Side-chain replacements in an antibody Fv against a 3-hydroxyacyl-CoA dehydrogenase family protein

A helical lysine of the target lay where the antibody's heavy chain (HC) and light chain (LC) met, hydrogen-bonded to both. The target was a 3-hydroxyacyl-CoA dehydrogenase family protein from Lactobacillaceae, possibly a single domain of it.

Target sequence: MLNTMLTPFLEDAAYLWGNDIVDAPTVDRTWMIGTGAPEGPFGIIDKVGLRTFYSIEQQRVADKPAYQPMLTKIKQMIDQQLLGIETGHGFYTYPDPAYLKPNFLS

Starting Fv: VH: QVQLVESGGGLVKPGGSLRLSCAASGFTISKSLMTWIRQAPGQGLEWVSYIFGGSGEAYYADSVKGRFTISRDNAKNSLFLQMNSLRVEDTAVYYCARVKDGVAFDVWGQGTTVTVSS VL: DIQMTQSPSSLSASVGDRVTITCRASQSIFFSLNWYQQKPGKAPKLLIYALDLLESGVPSRFSGSGSGTDFTLTISSLQPEDFATYYCQQTFVLSRVTFGQGTRLEIK

Co-folded model of the target and the binder:
Amino acid sequence: MLNTMLTPFLEDAAYLWGNDIVDAPTVDRTWMIGTGAPEGPFGIIDKVGLRTFYSIEQQRVADKPAYQPMLTKIKQMIDQQLLGIETGHGFYTYPDPAYLKPNFLS
Amino acid sequence: QVQLVESGGGLVKPGGSLRLSCAASGFTISKSLMTWIRQAPGQGLEWVSYIFGGSGEAYYADSVKGRFTISRDNAKNSLFLQMNSLRVEDTAVYYCARVKDGVAFDVWGQGTTVTVSS
Amino acid sequence: DIQMTQSPSSLSASVGDRVTITCRASQSIFFSLNWYQQKPGKAPKLLIYALDLLESGVPSRFSGSGSGTDFTLTISSLQPEDFATYYCQQTFVLSRVTFGQGTRLEIK
Repeated sequence: MLNTMLTPFLEDAAYLWGNDIVDAPTVDRTWMIGTGAPEGPFGIIDKVGLRTFYSIEQQRVADKPAYQPMLTKIKQMIDQQLLGIETGHGFYTYPDPAYLKPNFLS
Repeated sequence: QVQLVESGGGLVKPGGSLRLSCAASGFTISKSLMTWIRQAPGQGLEWVSYIFGGSGEAYYADSVKGRFTISRDNAKNSLFLQMNSLRVEDTAVYYCARVKDGVAFDVWGQGTTVTVSS
Repeated sequence: DIQMTQSPSSLSASVGDRVTITCRASQSIFFSLNWYQQKPGKAPKLLIYALDLLESGVPSRFSGSGSGTDFTLTISSLQPEDFATYYCQQTFVLSRVTFGQGTRLEIK
């Protein structure tokens, strides 16, 4: 169940961010406030890993122009060695990412 | 064929030091989150330390903080654990492991035994 | 620290049985829960990661489930090679990764 829902959820978040509709911390904050979840989609992308997410999304959205901005931005992060938790840096800085700090939801 | 092989375990007196090694093959350790885990005789698993890929920033369990140091040698593709001020409760089998996407320990070495005894 | 408590500490079951092992976290860890199998004298082996994702090469009779603080490893039809100790692990708070105390599964 979570696998079936997780990929489209992360993709929708990355679409919003990729098209500059909303920044990554704001997506995560909104999700966490609205659902009570302890982390949002960009925290999860950092756990999955940016290379893995990029590879999955290349296959899923290869022929969809609206998703190309998020792929470009993810590739730029990968090229800068922002791979997520494995490098200690992705959308957040680890092990103490902003979304775990008490004031993140304020 | 991703593989990790630990070495350097042995018998040491309390207060002594040991340096454990972990040789990696089939992947580049400098790009991976790497970790040490230990298991005391007849007991469960206890996380000891990890080192981030890229930056090489390191973190430690409270029980070993200040006494143990994790490091790596990128040229030798090897991970190390320097253990100082050893205590009887540090007696365990020590494993090195790779941390994969999803923050799970997907590749483990065979372990090396450390015995701290008078 | 996030305490991970497994139940039961040990159990015996017959080949073909459905077996469940539970793991409780002292606070929400979302789906940052992994399961490992360890046979005597061997290193642990990853079975399930991120709550319910099956590691490559792990038989499909293994599955993970749960939510937030309460998690279950299920073996749908126990096989003789499943004799082992099983550990849960949280990786939500990365500065303090913790394992459950283990569950020893004996095959009758």

All structures were computer models, and binding effects were predicted from them rather than measured. Numbering runs sequentially along each chain, and residues without an HC or LC label belong to the target. Each trial started from the parent, the best design up to that point.

1. HC L33I and HC G102R were made together. HC L33, in CDR-H1, had rested on E86, and HC G102, in CDR-H3, had shared a backbone hydrogen bond with the central lysine, K47. Basically, the pair pushed predicted binding sharply downward. No reliable pose emerged. An arginine near K47 might have been repelled, but neither replacement was tested alone.

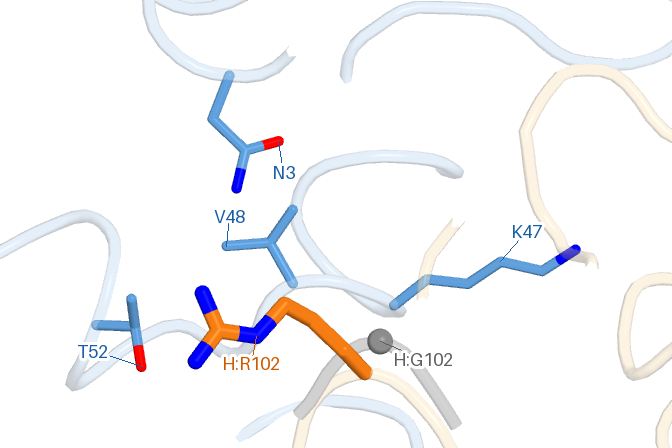
HC G102R, with the old residue in gray, the new one in orange, and target N3, K47, V48 and T52 in blue. In every panel, a dashed line is a polar contact in that particular model; a bond that most other predictions lack is treated as absent in the text.

2. LC S32D replaced a CDR-L1 serine that had hydrogen-bonded to K47. The predicted consequence was strengthened binding, and this design became the parent. The aspartate lay against K47 and formed a salt bridge with it, which probably outweighed repulsion from nearby E39.

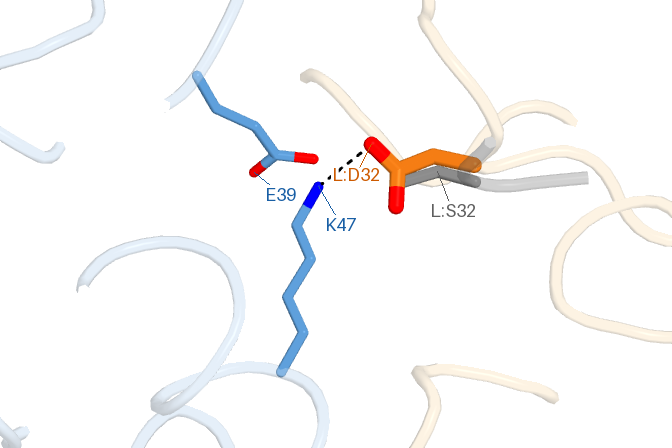
LC S32D beside target E39 and K47.

3. HC F52V removed a CDR-H2 ring that had nestled against I85, T87, G88, Y94 and P95. Predicted affinity, with the parent as reference, decreased greatly. The complex could not be modelled with confidence. Valine was presumably too small to span this patch of helix and loop.

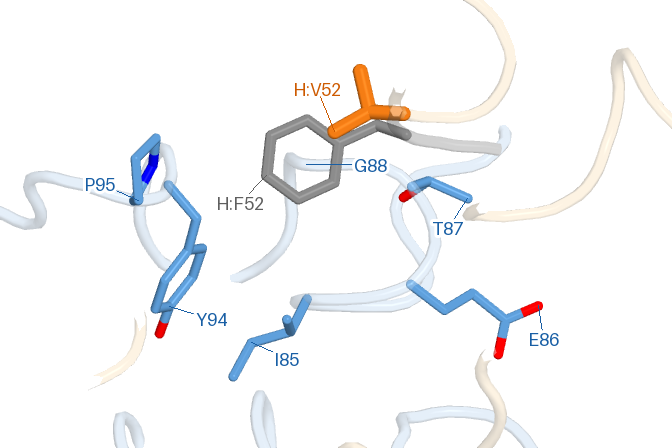
HC F52V with target I85, T87, G88, Y94 and P95.

4. HC F52S replaced the same ring, while LC F92M replaced a CDR-L3 ring that had touched P38, E39 and L100. When both were made, computed binding went far down. The serine only grazed G88 and Y94; the methionine kept P38 and gained a backbone hydrogen bond to K47. Lost aromatic packing was the likely cause, consistent with trial 3, though each replacement's share was unresolved.

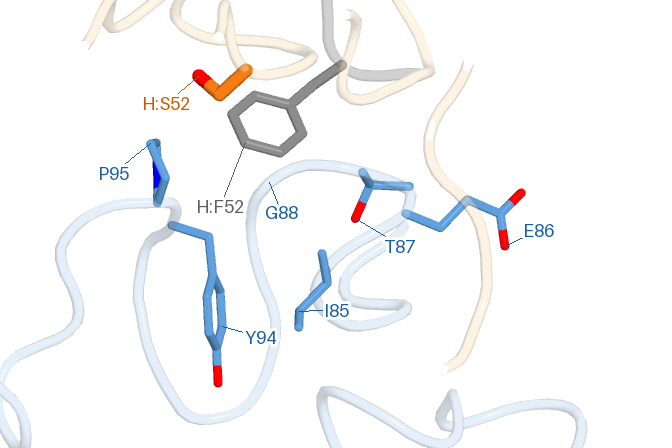
HC F52S facing target I85, T87, G88, Y94 and P95.

5. HC L33A shortened the leucine on E86, and HC E57H replaced a CDR-H2 glutamate that had hydrogen-bonded to H89. Basically, predicted binding moved neither way, and the parent stayed. The alanine hardly reached E86, while the histidine lay on G88 and H89 and hydrogen-bonded to the Y94 backbone. CDR-H3 lost contacts with K47, V48 and T52, so gains and losses may have cancelled.

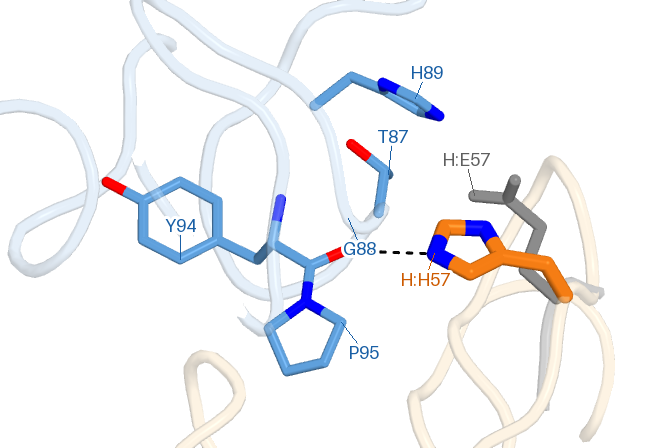
HC E57H near target G88, H89 and Y94.

6. HC G53T was paired with HC D101N. The CDR-H2 glycine had bonded backbone to backbone with E86; the CDR-H3 aspartate had touched V48 and hydrogen-bonded to T52, close to the like charge of E86. The modelled consequence was weakened binding. The threonine added a hydrogen bond to the E86 backbone, but the asparagine lost T52 and only brushed K47 and V48. Neighbouring contacts with K47, I85 and E86 also disappeared, suggesting that a loosened CDR-H3 cost more than any charge relief returned.

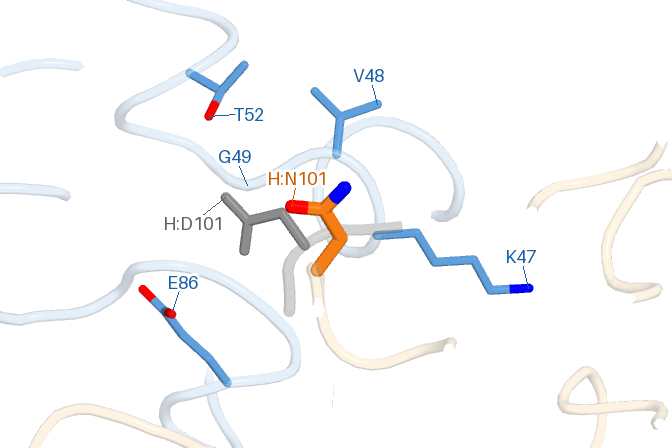
HC D101N with target K47, V48, T52 and E86.

7. HC G54Y put a ring at a CDR-H2 position that had made no steady target contact. Predicted affinity relative to the parent was maintained, and the replacement was not kept. The tyrosine reached Q81 and T87, apparently adding too little to matter alone.

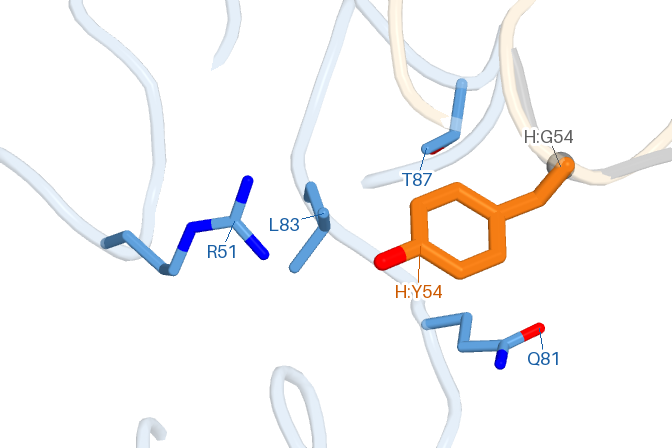
HC G54Y with target R51, Q81, L83 and T87.

8. HC K31R replaced a CDR-H1 lysine that had just skimmed E86. When it was made, computed binding stayed put, as did the parent. The arginine was equally marginal, so exchanging one positive side chain for another probably changed little.

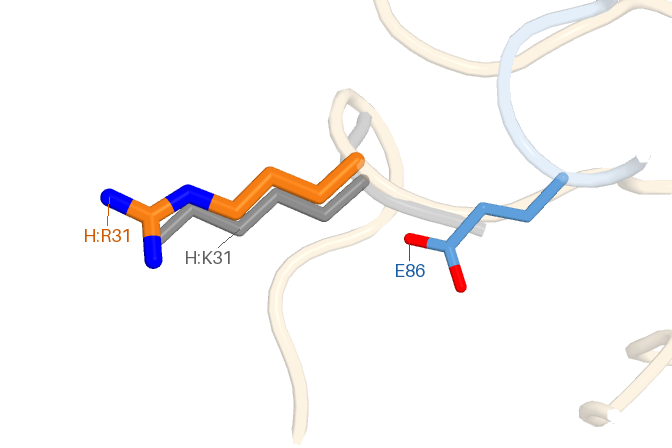
HC K31R beside target E86.

9. LC S95D replaced a CDR-L3 serine that had rested on P95 and hydrogen-bonded to D96. Basically, it pushed predicted binding downward. The P95 contact survived but the hydrogen bond did not, plausibly because a carboxylate cannot stand in for a hydroxyl donor facing an acid.

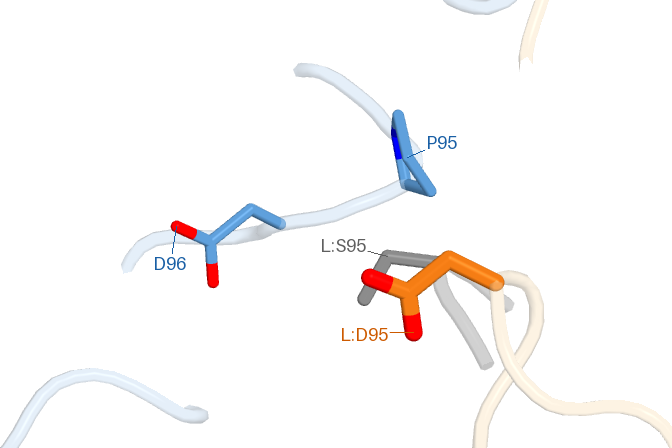
LC S95D next to target P95 and D96.

10. LC S28R and LC F31Y both changed CDR-L1, where the serine had brushed P38 and the phenylalanine had lain against L2 and I44. The predicted consequence was weaker binding. The arginine found no lasting partner, the tyrosine traded hydrophobic packing for a hydrogen bond to E39, and LC D32 lost its packing against K47. That trade may have been costly, although the arginine could also have contributed.

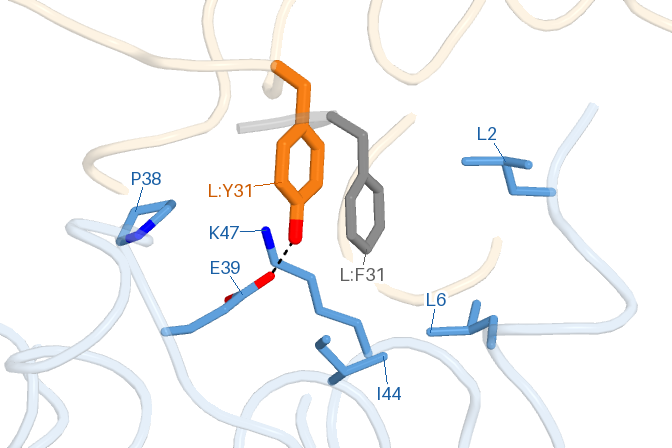
LC F31Y among target L2, E39, I44 and K47.

11. HC G53A and HC G54Y replaced adjacent glycines, the first bonded to the E86 backbone and the second without a steady contact. Predicted affinity increased over the parent, and both were carried forward. The alanine kept the backbone bond and touched T87, while the tyrosine covered L83 as well as Q81 and T87. Since the tyrosine alone had been neutral, the methyl group seemed to make the difference, either directly or by seating the ring.

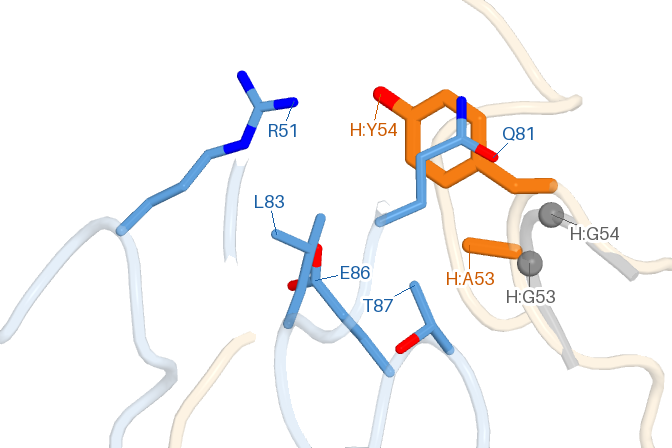
HC G53A and HC G54Y with target Q81, L83, E86 and T87.

12. HC Y50L, in CDR-H2, was combined with LC S28I; the old residues had lightly touched P95 and P38, respectively. With both made, modelled binding went steeply down. The isoleucine settled on P38, the leucine made no stable contact, and HC D101 lost V48 and T52. The tyrosine may have braced neighbouring loops, but its effect was not isolated.

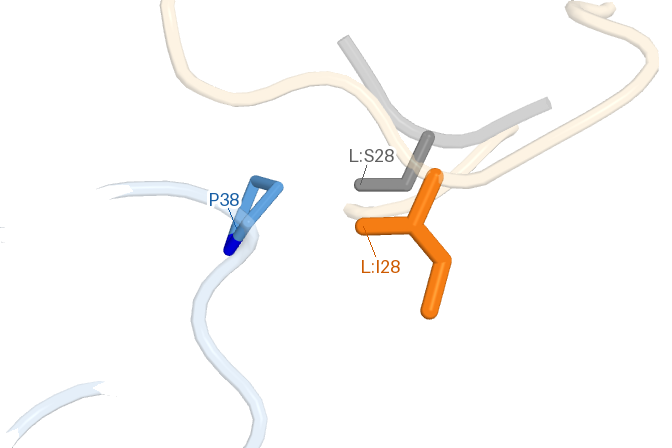
LC S28I beside target P38.

13. HC V103G removed a CDR-H3 side chain that had sat against K47 and I85. Basically, this drove predicted binding far downward. No trustworthy pose was obtained. Glycine probably left a hydrophobic gap and made the loop more flexible.

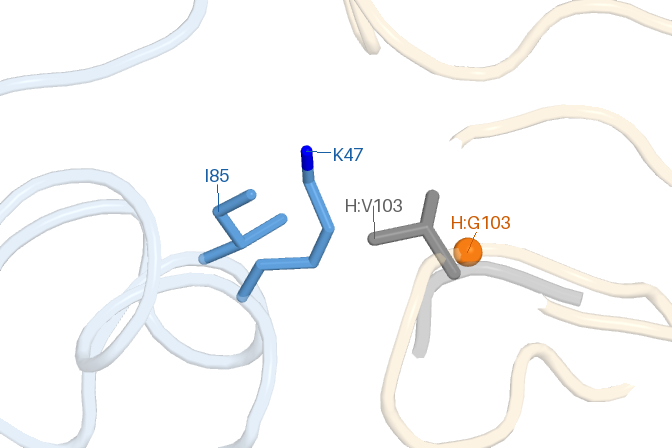
HC V103G laid onto the parent's pose, with target K47 and I85.

14. LC F30V shrank a CDR-L1 residue that had covered P38, E39 and I44. The computed consequence was weakened binding. Valine kept P38 and E39 but missed I44, suggesting that the ring's reach mattered. Elsewhere, HC V103 lost K47 and LC S95 lost its bond to D96.

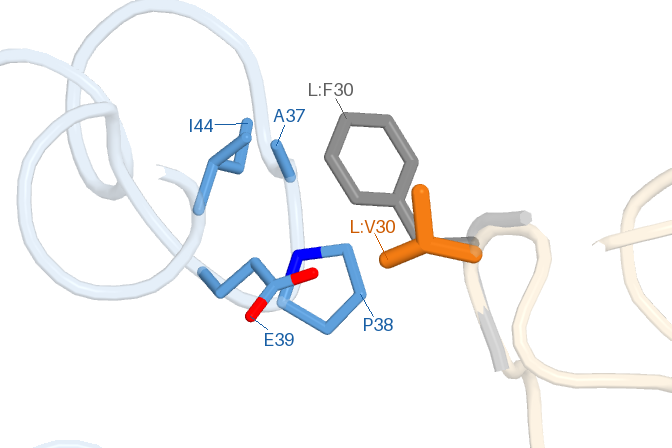
LC F30V with target A37, P38, E39 and I44.

15. LC S28E replaced the serine at the edge of P38. Predicted affinity, compared with the parent, decreased. The glutamate still only grazed P38, while HC V103 lost K47 and LC F92 lost E39. Its own contacts did not explain the result.

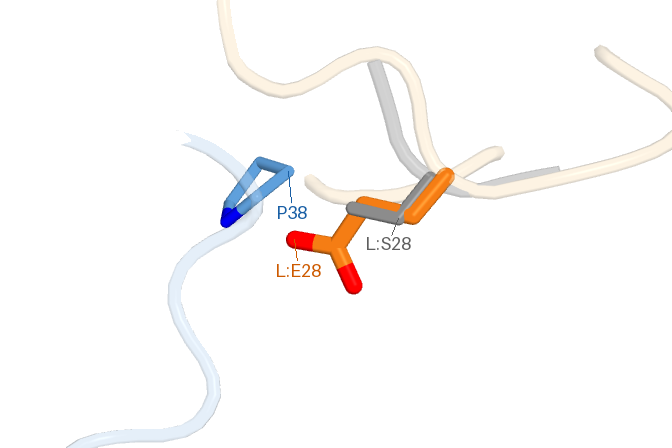
LC S28E near target P38.

16. LC D32E lengthened the acid that had bridged to K47 near E39. When it was made, predicted binding went down. The salt bridge persisted, LC F92 gained a backbone hydrogen bond to K47, and HC Y54 lost L83. The extra methylene may have shifted the fit, though the contacts gave no clear cause.

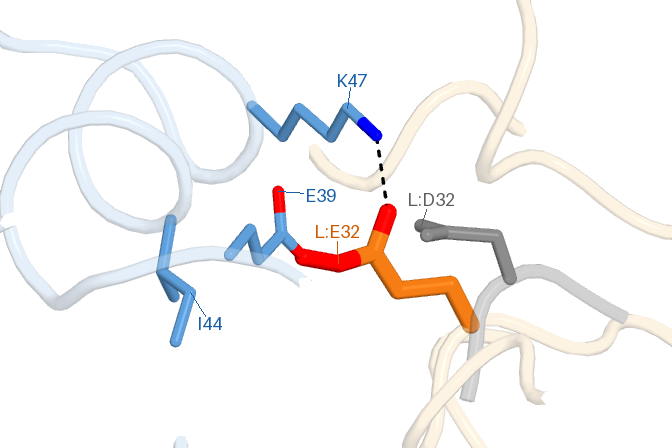
LC D32E with target E39, I44 and K47.

17. HC G102L added a side chain to the glycine bonded to the K47 backbone. Basically, it pushed predicted binding upward, giving a new parent. The leucine kept that bond and pressed against L2, K47 and V48, although HC V103 lost K47. Burying this largely nonpolar surface was the likely gain.

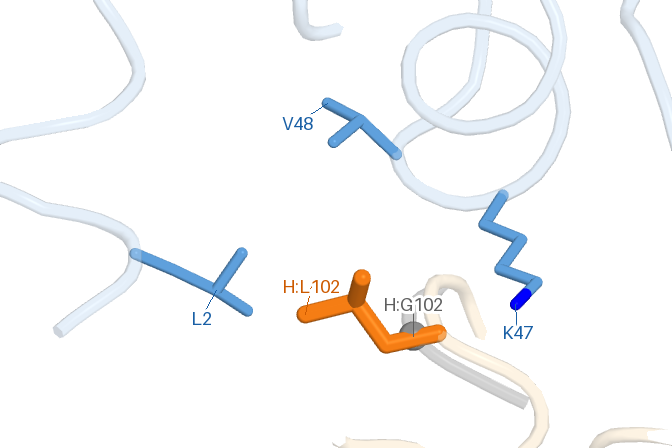
HC G102L among target L2, K47 and V48.

18. HC D106A removed a CDR-H3 charge that had made no steady contact with the target. The predicted consequence was preserved binding, and the parent was retained. Alanine made none either, as expected for a position outside the interface.

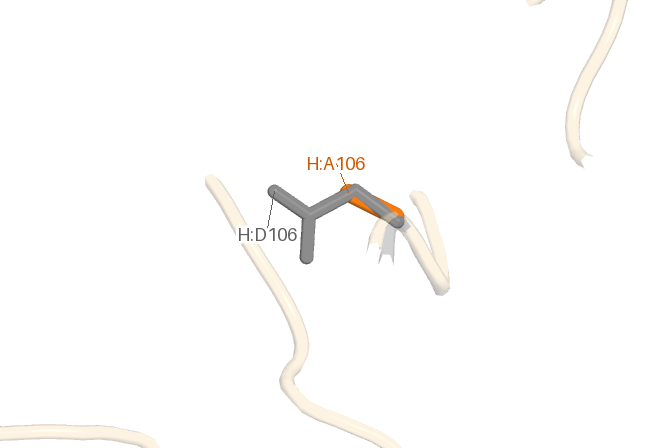
HC D106A, with no target residue close enough to draw.

The best design came from trial 17 and carried HC G53A, HC G54Y, HC G102L and LC S32D. Its predicted binding was far better than that of the starting Fv. In its confidently modelled interface, HC Y54 also hydrogen-bonded to R51.

Final Fv: VH: QVQLVESGGGLVKPGGSLRLSCAASGFTISKSLMTWIRQAPGQGLEWVSYIFAYSGEAYYADSVKGRFTISRDNAKNSLFLQMNSLRVEDTAVYYCARVKDLVAFDVWGQGTTVTVSS VL: DIQMTQSPSSLSASVGDRVTITCRASQSIFFDLNWYQQKPGKAPKLLIYALDLLESGVPSRFSGSGSGTDFTLTISSLQPEDFATYYCQQTFVLSRVTFGQGTRLEIK

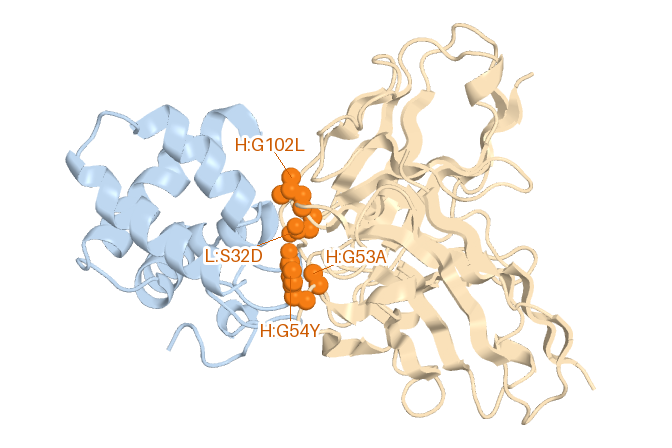
The whole final complex, with the target in pale blue, the binder in pale orange and side chains that differ from the start as orange spheres.

The predictions favored surrounding K47 with a short acid at LC 32, leucine at HC 102 and valine at HC 103, the last resting on I85. On the patch running from Q81 to P95, they favored keeping HC F52 and following it with alanine and tyrosine together. They also favored a ring at LC 30 to reach I44 and a hydroxyl at LC 95 for D96. Support for keeping HC Y50, HC D101, LC F31 and LC F92 was less certain, because each was changed only alongside another residue. The models disfavored shrinking the hydrophobic anchors, lengthening the acid at LC 32, and placing acids at LC 28 or LC 95.